The target is a UspA domain-containing protein from Actinomycetes, possibly a single domain of it: MIVVGVDGSNHSKEALRWAVAQAKAIGGRVHAVMSWDWNTNPFAVGPTSQEDLVGVEEAARLKLADTVAEAVGTSPGVPVFRRVEKGAPAKVLVEASREAELTVVGTRGYGGFRGALLGSVSQQVVQYARSTVVVVRDENED

The starting design is an 80-residue minibinder: QELRERGKIVQVELRLPGTNTTLYVYFDPNEESFEKFLKSLRAFYRRQGFSDKEIDELLQKEAKRFKEAYKKVKKEEEEQ

The predicted pose of the binder on its target:
């Protein structure tokens, strides 16, 4: 099973495309994992109620579904399971990596430093994951 | 469970043939992890239409890169 970190960025879509292509080659399956937290916009007031948290999770679920459809279509040729998990992105991915043969991430996500090869999430996944980590870089997305 | 930092890591850079895609692959410093990945990469290249001879040549290059990176990590461990 291949785990892929997805945050909707072009970098994460390239990572997802590679992971699906690899899963096709080995007859495997993909878990596309998106993290969410009520404090995802630094200028917004975070959620203060259970109804607000349900709304944030629903938005993440829709974003993940849209991202997967955009990256690999609705019939990608292998099972692609969509998972939304509450928490810090790196922690969510490291936990998911415990059952993975490969953990796949893009070079950067939203908010990564353009001068660095790896964003902070990808760097943490490399340092802490419980599987082999593959970082996918597309030169056109630099 | 709390996050535990993995030990020393071997990094290998792989340019996918005929694409603009580069993979940076991070293994634990053991041959089993690397050989497992090479098996999966062989399956990937075979699906892309490469011949067994072409795949053997590609994977031999990657194995050389791994051996160099592995030697570097092992040398650093001996210096500690």
């Amino acid at each position: 099973m291949i785990v892929v970190g997805v945050d909707g960025s072009n970098h994460s879509k390239e990572a997802l495309r590679w992971a699906v292509a690899q899963a096709k080659a080995i007859g495997g399956r993909v878990h596309a994992v998106m993290s969410w937290d009520w404090n995802t916009n630094p200028f917004a007031v975070g959620p203060t109620s259970q109804e607000d948290l349900v709304g944030v999770e629903e938005a993440a679920r829709l974003k993940l579904a849209d991202t997967v459809a955009e990256a690999v279509g609705t019939s990608p040729g292998v099972p692609v399971f969509r998972r939304v998990e509450k928490g810090a992105p790196a922690k969510v991915l490291v936990e998911a990596s415990r059952e993975a043969e490969l953990t796949v991430v893009g070079t950067r996500g939203y908010g990564g430093f353009r001068g660095a090869l790896l964003g902070s999430v990808s760097q943490q996944v490399v340092q802490y994951a419980r599987s082999t980590v593959v970082v996918v870089r597309d030169e056109n997305e630099d | 469970q709390e996050l535990r930092e993995r030990g020393k890591i071997v990094q290998v850079e792989l340019r996918l043939p005929g694409t603009n895609t580069t993979l940076y692959v991070y293994f634990d410093p053991n041959e089993e992890s690397f050989e497992k990945f090479l098996k999966s990469l062989r399956a990937f290249y075979r699906r892309q239409g490469f011949s067994d001879k072409e795949i053997d040549e590609l994977l031999q290059k990657e194995a050389k890169r791994f051996k160099e990176a592995y030697k570097k990590v092992k040398k650093e461990e001996e210096e500690q």

The site centres on the target strand from Val133 to Asp138, which pairs with the binder's second strand. The binder's opening loop lies near target Val126, Gln127 and Tyr128, and its first helix rests against target Ala21, Gln22 and Ala25. All structures and outcomes here come from computer prediction rather than measurement, and real binding may differ.

Each candidate is made from the current lead, the best design so far, and compared with it. Edited residues are always the binder's, and the residues they touch are the target's.

Problem: Phe27, on the second strand, rests on Thr132, and Ser40, in the first helix, hydrogen bonds to Gln22. Is Phe27Leu + Ser40Glu predicted to bind more strongly?

Solution: No, it appears comparable, so the starting design stays. Leu27 still meets Thr132. Glu40 reaches Ile26 but gives up the side-chain hydrogen bond and sits near the like-charged Glu101, so gains and costs may cancel.

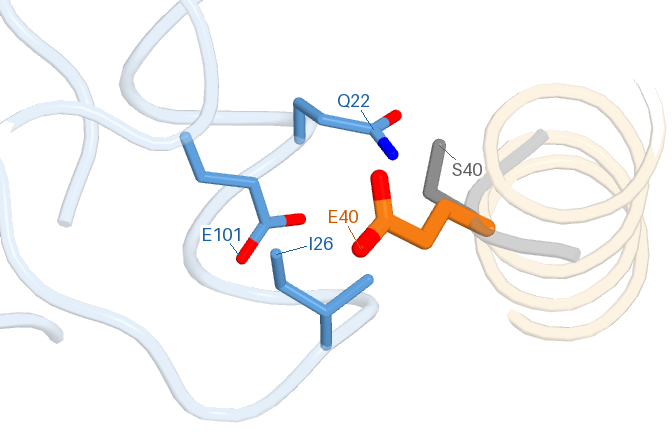
Ser40Glu beside target Gln22, Ile26 and Glu101, with the old side chain gray, the new one orange and the target's residues blue. Each close-up shows one of several predicted models, with close polar atoms joined by dashes; the discussion ignores those that don't recur across predictions.

Problem: Gln1, at the binder's tip, grazes Arg98, and Ser40 bonds to Gln22. Does Gln1His + Ser40Met improve predicted binding?

Solution: Yes, and both edits enter the current lead. His1 has no steady contact. Met40 keeps a backbone bond to Gln22 and lies against Ile26, Glu101 and Leu102. A long, uncharged side chain probably suits this partly hydrophobic patch, though its effect is not isolated.

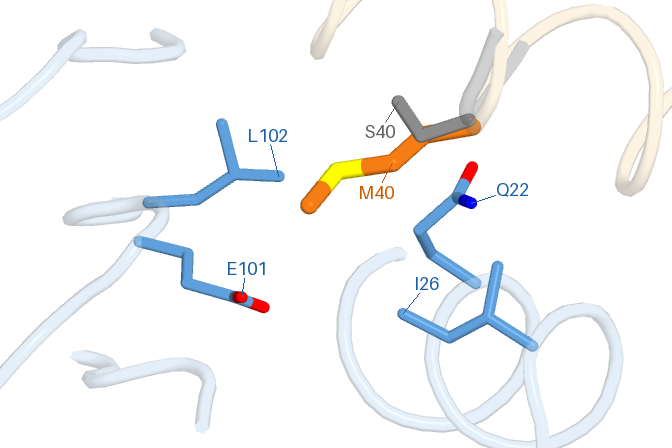
Ser40Met with target Gln22, Ile26, Glu101 and Leu102.

Problem: Glu5, in the opening loop, leans on Tyr128, Arg47 in the first helix covers Lys24 and Ala25, and Lys67 in the second has no steady partner. Is Glu5Pro + Arg47Tyr + Lys67Glu expected to enhance or reduce affinity?

Solution: It is expected to reduce it. Tyr47 keeps the same partners and Glu67 finds none. Pro5 only brushes Gln127, and binder Arg6 stops packing there, so proline may constrain the loop awkwardly.

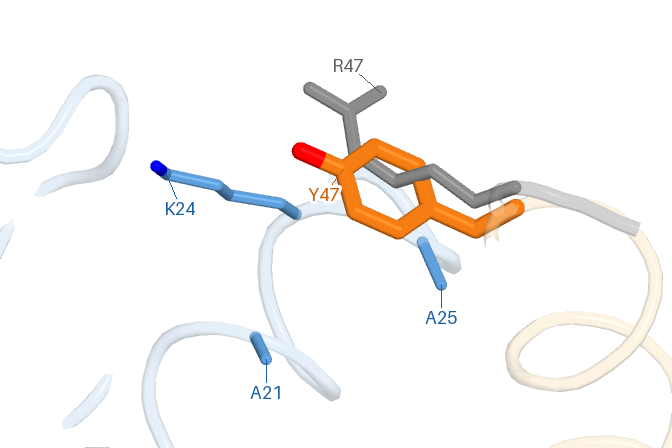
Arg47Tyr with target Ala21, Lys24 and Ala25.

Problem: Leu3, in the opening loop, touches Val94 and Tyr128, while Met40 covers Ile26, Glu101 and Leu102. Is Leu3Val + Met40Ser predicted to bind more strongly?

Solution: No, it appears weaker. Val3 keeps only Tyr128, and Ser40 regains its side-chain bond to Gln22 but gives up methionine's packing. Both shorter side chains cover less hydrophobic surface, a likely cost.

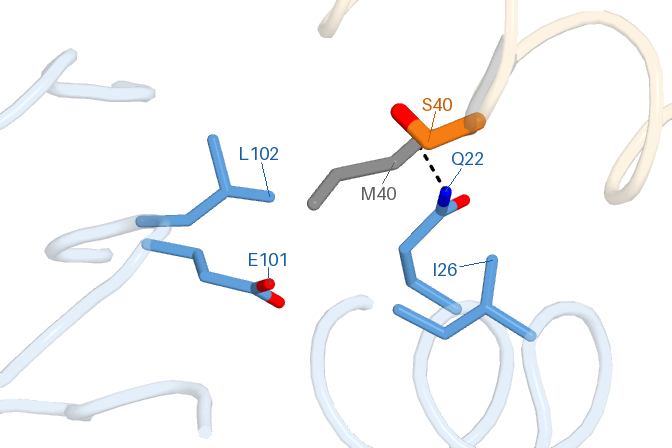
Met40Ser with target Gln22, Ile26, Glu101 and Leu102.

Problem: Leu16, in a loop, skims Trp18. Tyr26, on the second strand, lies over Val126, Val133 and Val135, and Met40 reaches Leu102. Does Leu16Thr + Tyr26Met + Met40Asn improve modelled binding?

Solution: No, it makes it far worse. Thr16 has no steady contact, Met26 keeps its backbone pairing but no longer packs on Val133, and Asn40 loses Glu101 and Leu102. Binder Ile9 also leaves Val126. Several hydrophobic losses probably add up.

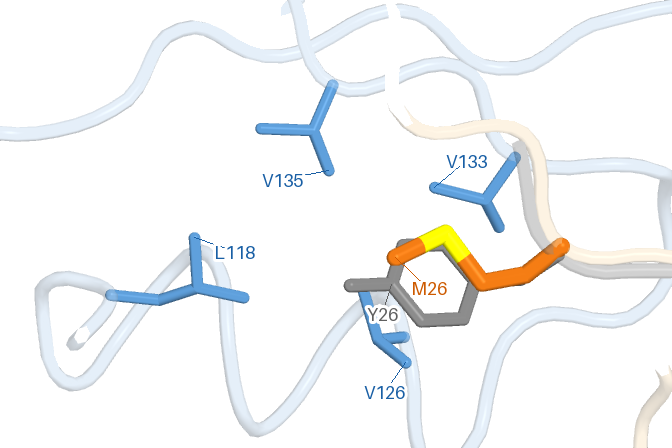
Tyr26Met with target Leu118, Val126, Val133 and Val135.

Problem: Arg15, on the first strand, forms a salt bridge with Glu139. Glu5 touches Tyr128, and Arg47 meets Lys24 and Ala25. Is Glu5Pro + Arg15Lys + Arg47Tyr expected to enhance or reduce affinity?

Solution: A reduction is expected. Pro5 and Tyr47 keep those partners, but Lys15 makes no bridge, and binder Arg6, Ile9 and Val25 all lose packing. Proline may again unsettle the loop, although the edits cannot be separated.

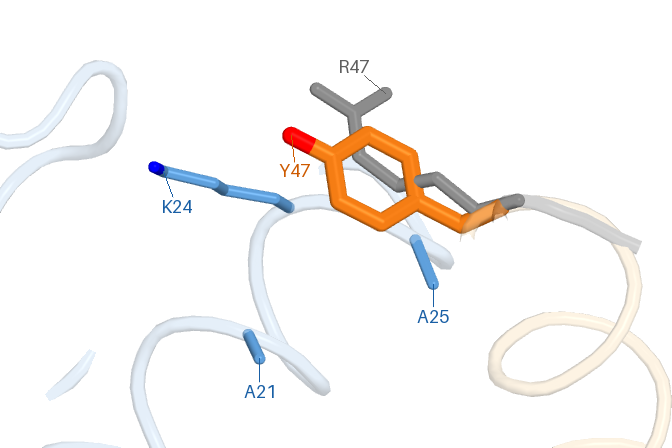
Arg47Tyr beside target Ala21, Lys24 and Ala25.

Problem: Arg6, in the opening loop, hydrogen bonds to the backbone of Val126, Gln127, Ala129 and Ser131. Arg15 pairs with Glu139, and Leu23, on the second strand, nestles against Trp18, Val134 and Val136. Is Arg6Ala + Arg15Gln + Leu23Ala predicted to bind more strongly?

Solution: No, it appears much weaker. Ala6 and Gln15 have no steady contacts, and Ala23 retains only Trp18. Alanine can neither supply arginine's hydrogen bonds nor fill leucine's space, so two anchors have probably gone together.

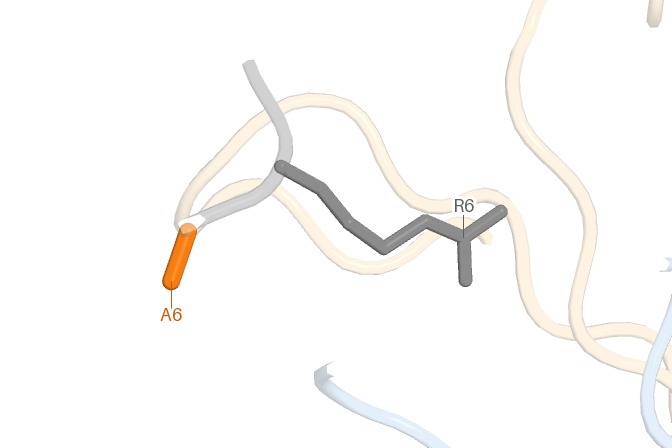
Arg6Ala, with the old binder laid onto the new pose.

Problem: In the opening loop, Arg4 makes a backbone hydrogen bond to Arg130 and Glu5 touches Tyr128. Arg15 bridges to Glu139. Does Arg4Lys + Glu5Asp + Arg15Gln improve predicted binding?

Solution: No, it is roughly neutral, and the current lead stands. Lys4 only grazes Tyr128 and Arg130, while Asp5 adds a hydrogen bond to Gln127. Gln15 loses the salt bridge, which therefore seems dispensable, unless Asp5 compensates.

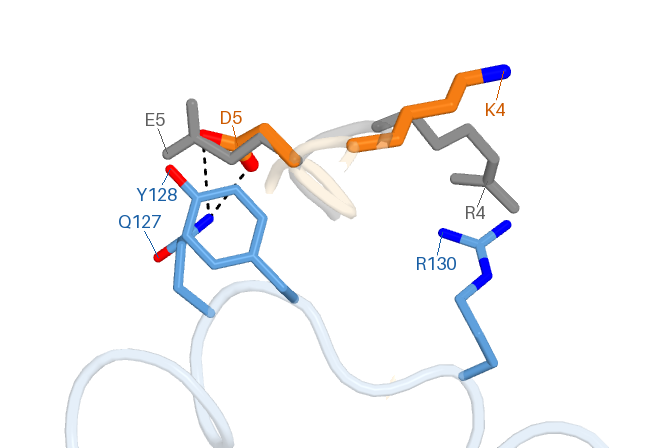
Glu5Asp and Arg4Lys with target Gln127, Tyr128 and Arg130.

Problem: Leu23 and Tyr26 cover the valines of the target strand, and Arg47 meets Lys24 and Ala25. Is Leu23Val + Tyr26Phe + Arg47Lys expected to enhance or reduce affinity?

Solution: It is expected to reduce it. Val23 and Phe26 keep their partners, while Lys47 holds only Ala25. Binder Met40 loses its bond to Gln22, and binder Phe44 leaves Trp18. The smaller side chains may fit less snugly, but the contacts give no clear cause.

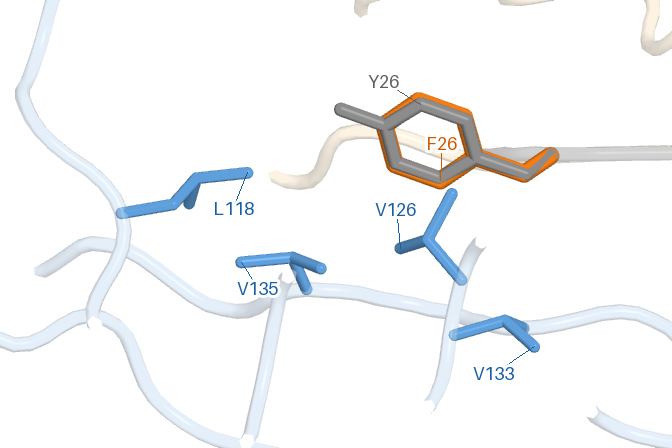
Tyr26Phe with target Leu118, Val126, Val133 and Val135.

Problem: His1 has no steady partner, and Leu3 touches Val94 and Tyr128. Tyr24, on the second strand, lies against Leu117 and Arg137 and hydrogen bonds to the latter. Is His1Asn + Leu3Lys + Tyr24His predicted to bind more strongly?

Solution: No, it appears weaker. Asn1 and Lys3 make no steady contact, and His24 keeps only the backbone pairing with Val135. Lysine probably suits the hydrophobic patch poorly, and histidine lacks tyrosine's reach.

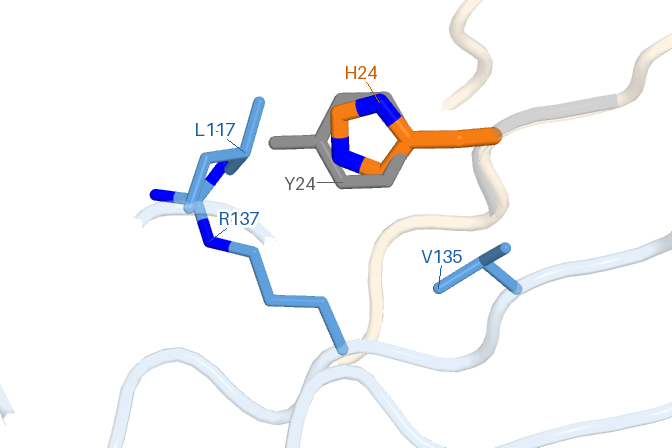
Tyr24His with target Leu117, Val135 and Arg137.

Problem: Leu3 rests on Val94 and Tyr128, and nearby Ile9 on Val126. Asn20, in the loop before the second strand, bonds to Asn140 and the backbone of Glu139. Does Leu3Ile + Ile9Thr + Asn20Val improve computed binding?

Solution: No, it makes it worse. Ile3 and Thr9 lose their contacts, and Val20 keeps only the backbone bond. Binder Arg6 also loses its bond to Val126. The opening loop seems to depend on side-chain shape as well as hydrophobicity.

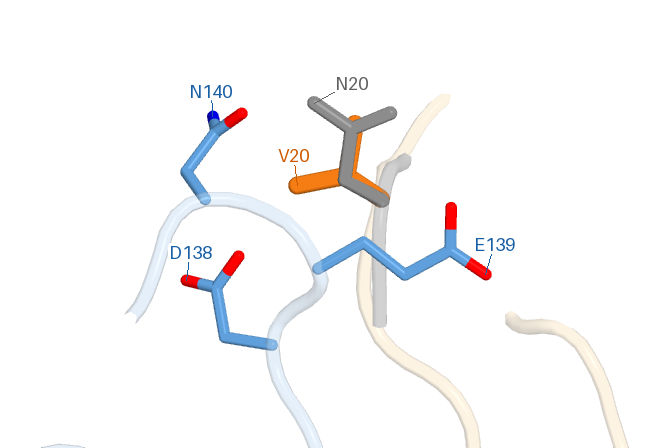
Asn20Val with target Asp138, Glu139 and Asn140.

Problem: Asn20 bonds to Glu139 and Asn140, and Leu41, in the first helix, just brushes Gln22. Is Asn20Gln + Leu41Phe expected to enhance or reduce affinity?

Solution: A large reduction is expected. Gln20 touches Asn140 without hydrogen bonding to it, and Phe41 reaches Trp18. Binder Met40 leaves Ile26, and binder Arg6 loses its bond to Val126. The bulky ring may displace the helix, though these changes hardly explain so large a drop.

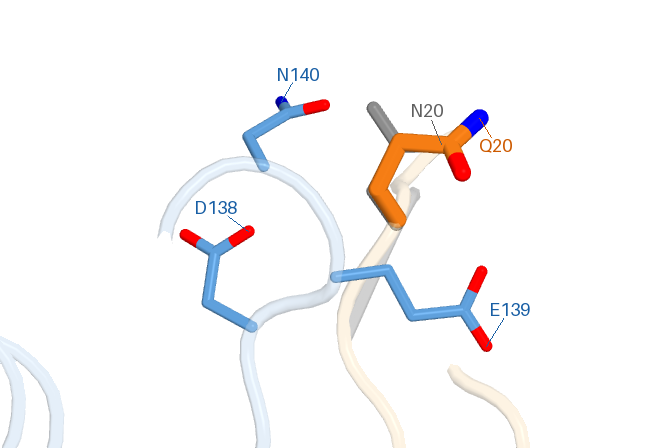
Asn20Gln with target Asp138, Glu139 and Asn140.

Problem: Glu5 leans on Tyr128, and Arg47 on Lys24 and Ala25. Is Glu5Ala + Arg47Lys predicted to bind more strongly?

Solution: No, it appears comparable, and neither edit is kept. Ala5 still touches Tyr128, suggesting that the acid group matters little. Lys47 loses Lys24 at no evident cost, which points to positions 23 and 26 in the earlier candidate containing it.

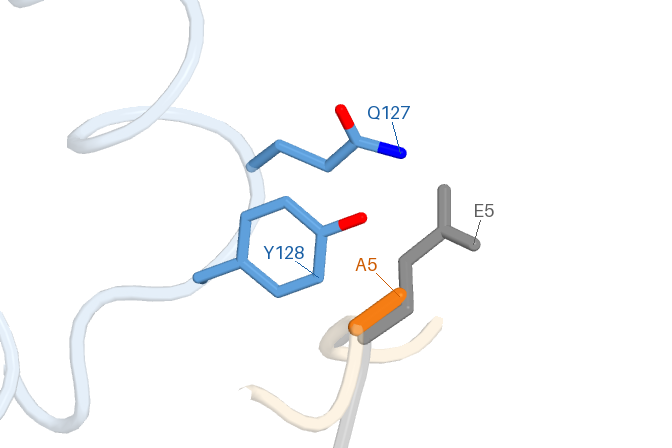
Glu5Ala with target Gln127 and Tyr128.

Problem: His1 has no steady contact, Glu5 touches Tyr128, and Asn20 bonds to Glu139 and Asn140. Does His1Ile + Glu5Asp + Asn20Asp improve predicted binding?

Solution: No, it makes it far worse. Yet Ile1 meets Glu95, Asp5 bonds to Gln127, and Asp20 keeps asparagine's bonds, so the new contacts do not explain the result. Asp5 was tolerated before, and one possibility is that target Asp138 and Glu139 repel Asp20.

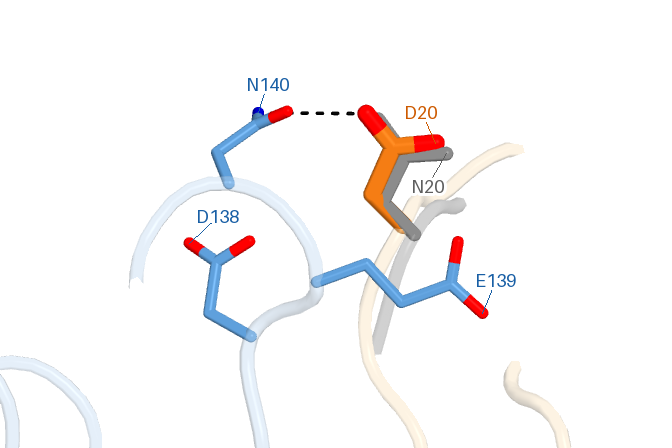
Asn20Asp with target Asp138, Glu139 and Asn140.

Problem: Leu14, on the first strand, has no steady partner. In the first helix, Phe44 touches Trp18, Ala21 and Gln22, and Arg47 meets Lys24 and Ala25. Is Leu14Ile + Phe44Leu + Arg47Tyr expected to enhance or reduce affinity?

Solution: It is expected to enhance it, and this becomes the current lead. Ile14 has no steady contact either, Leu44 trades Trp18 for Ala25, and Tyr47 keeps arginine's partners, while binder Met40 leaves Ile26. The helices may fit better with less bulk at 44 and no positive charge beside Lys24. Tyr47 also appeared in weaker candidates, both with Pro5, so no edit earns sole credit.

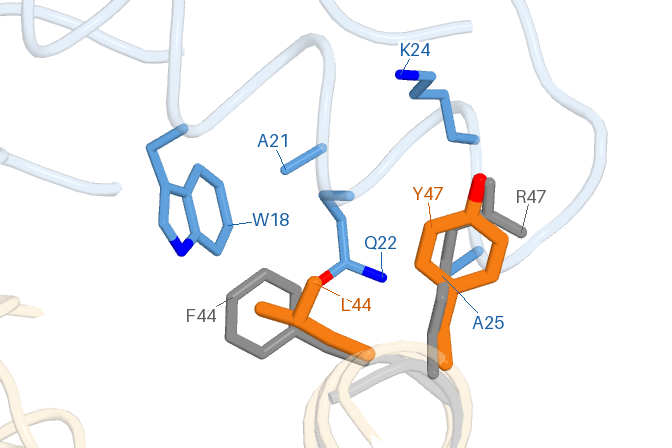
Phe44Leu and Arg47Tyr with target Trp18, Ala21, Gln22, Lys24 and Ala25.

Problem: Glu2, in the opening loop, has no steady contact. Asn20 pairs with the backbone of Glu139, and Tyr26 covers Val126 and Val135. Is Glu2Tyr + Asn20Trp + Tyr26Gln predicted to bind more strongly?

Solution: No, it appears much weaker, and its placement on the target is too uncertain to assign contacts. Polar glutamine over the valines and bulky tryptophan in the loop are both plausible causes.

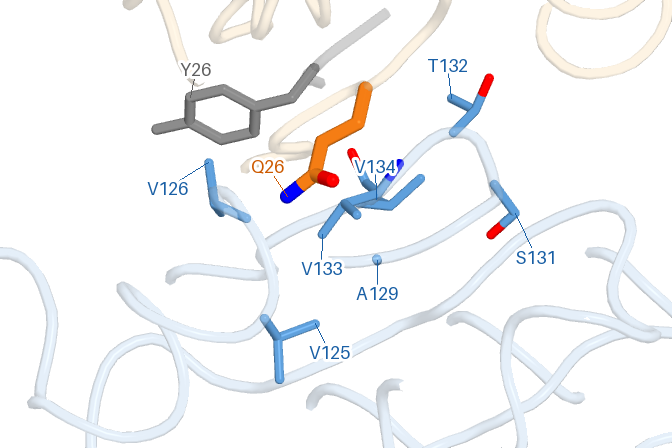
Tyr26Gln laid onto the earlier design's pose, with target Val126, Val133 and their neighbours.

The best design overall carries Gln1His + Leu14Ile + Ser40Met + Phe44Leu + Arg47Tyr. It is predicted to bind far better than the start, with a confidently modelled interface: HELRERGKIVQVEIRLPGTNTTLYVYFDPNEESFEKFLKMLRALYRYQGFSDKEIDELLQKEAKRFKEAYKKVKKEEEEQ

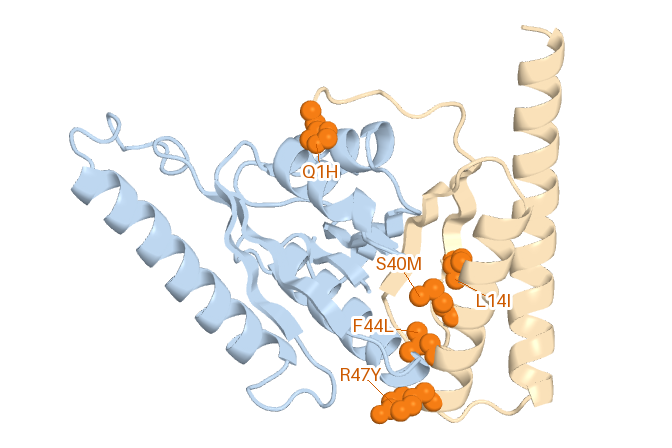
The final complex, with the target pale blue, the binder pale orange and side chains that differ from the start as orange spheres.

For this target, the predictions favor a binder strand paired with target Val133 to Arg137, carrying Leu23 against Trp18, Val134 and Val136, Tyr24 against Leu117 and Arg137, and Tyr26 over the valines. In the binder's opening loop they favor hydrophobic Leu3 and Ile9, with Arg6 donating hydrogen bonds to the target backbone. Along its first helix they favor uncharged packing from Met40, Leu44 and Tyr47, and at position 20 a small, neutral asparagine.

Binder positions 4, 15 and 27 look more forgiving, as does 5 apart from proline. The predictions argue against shrinking the hydrophobic anchors or making them polar, removing Arg6, replacing Asn20 and adding bulk at 41. Because every candidate combined edits, each of these preferences remains an inference.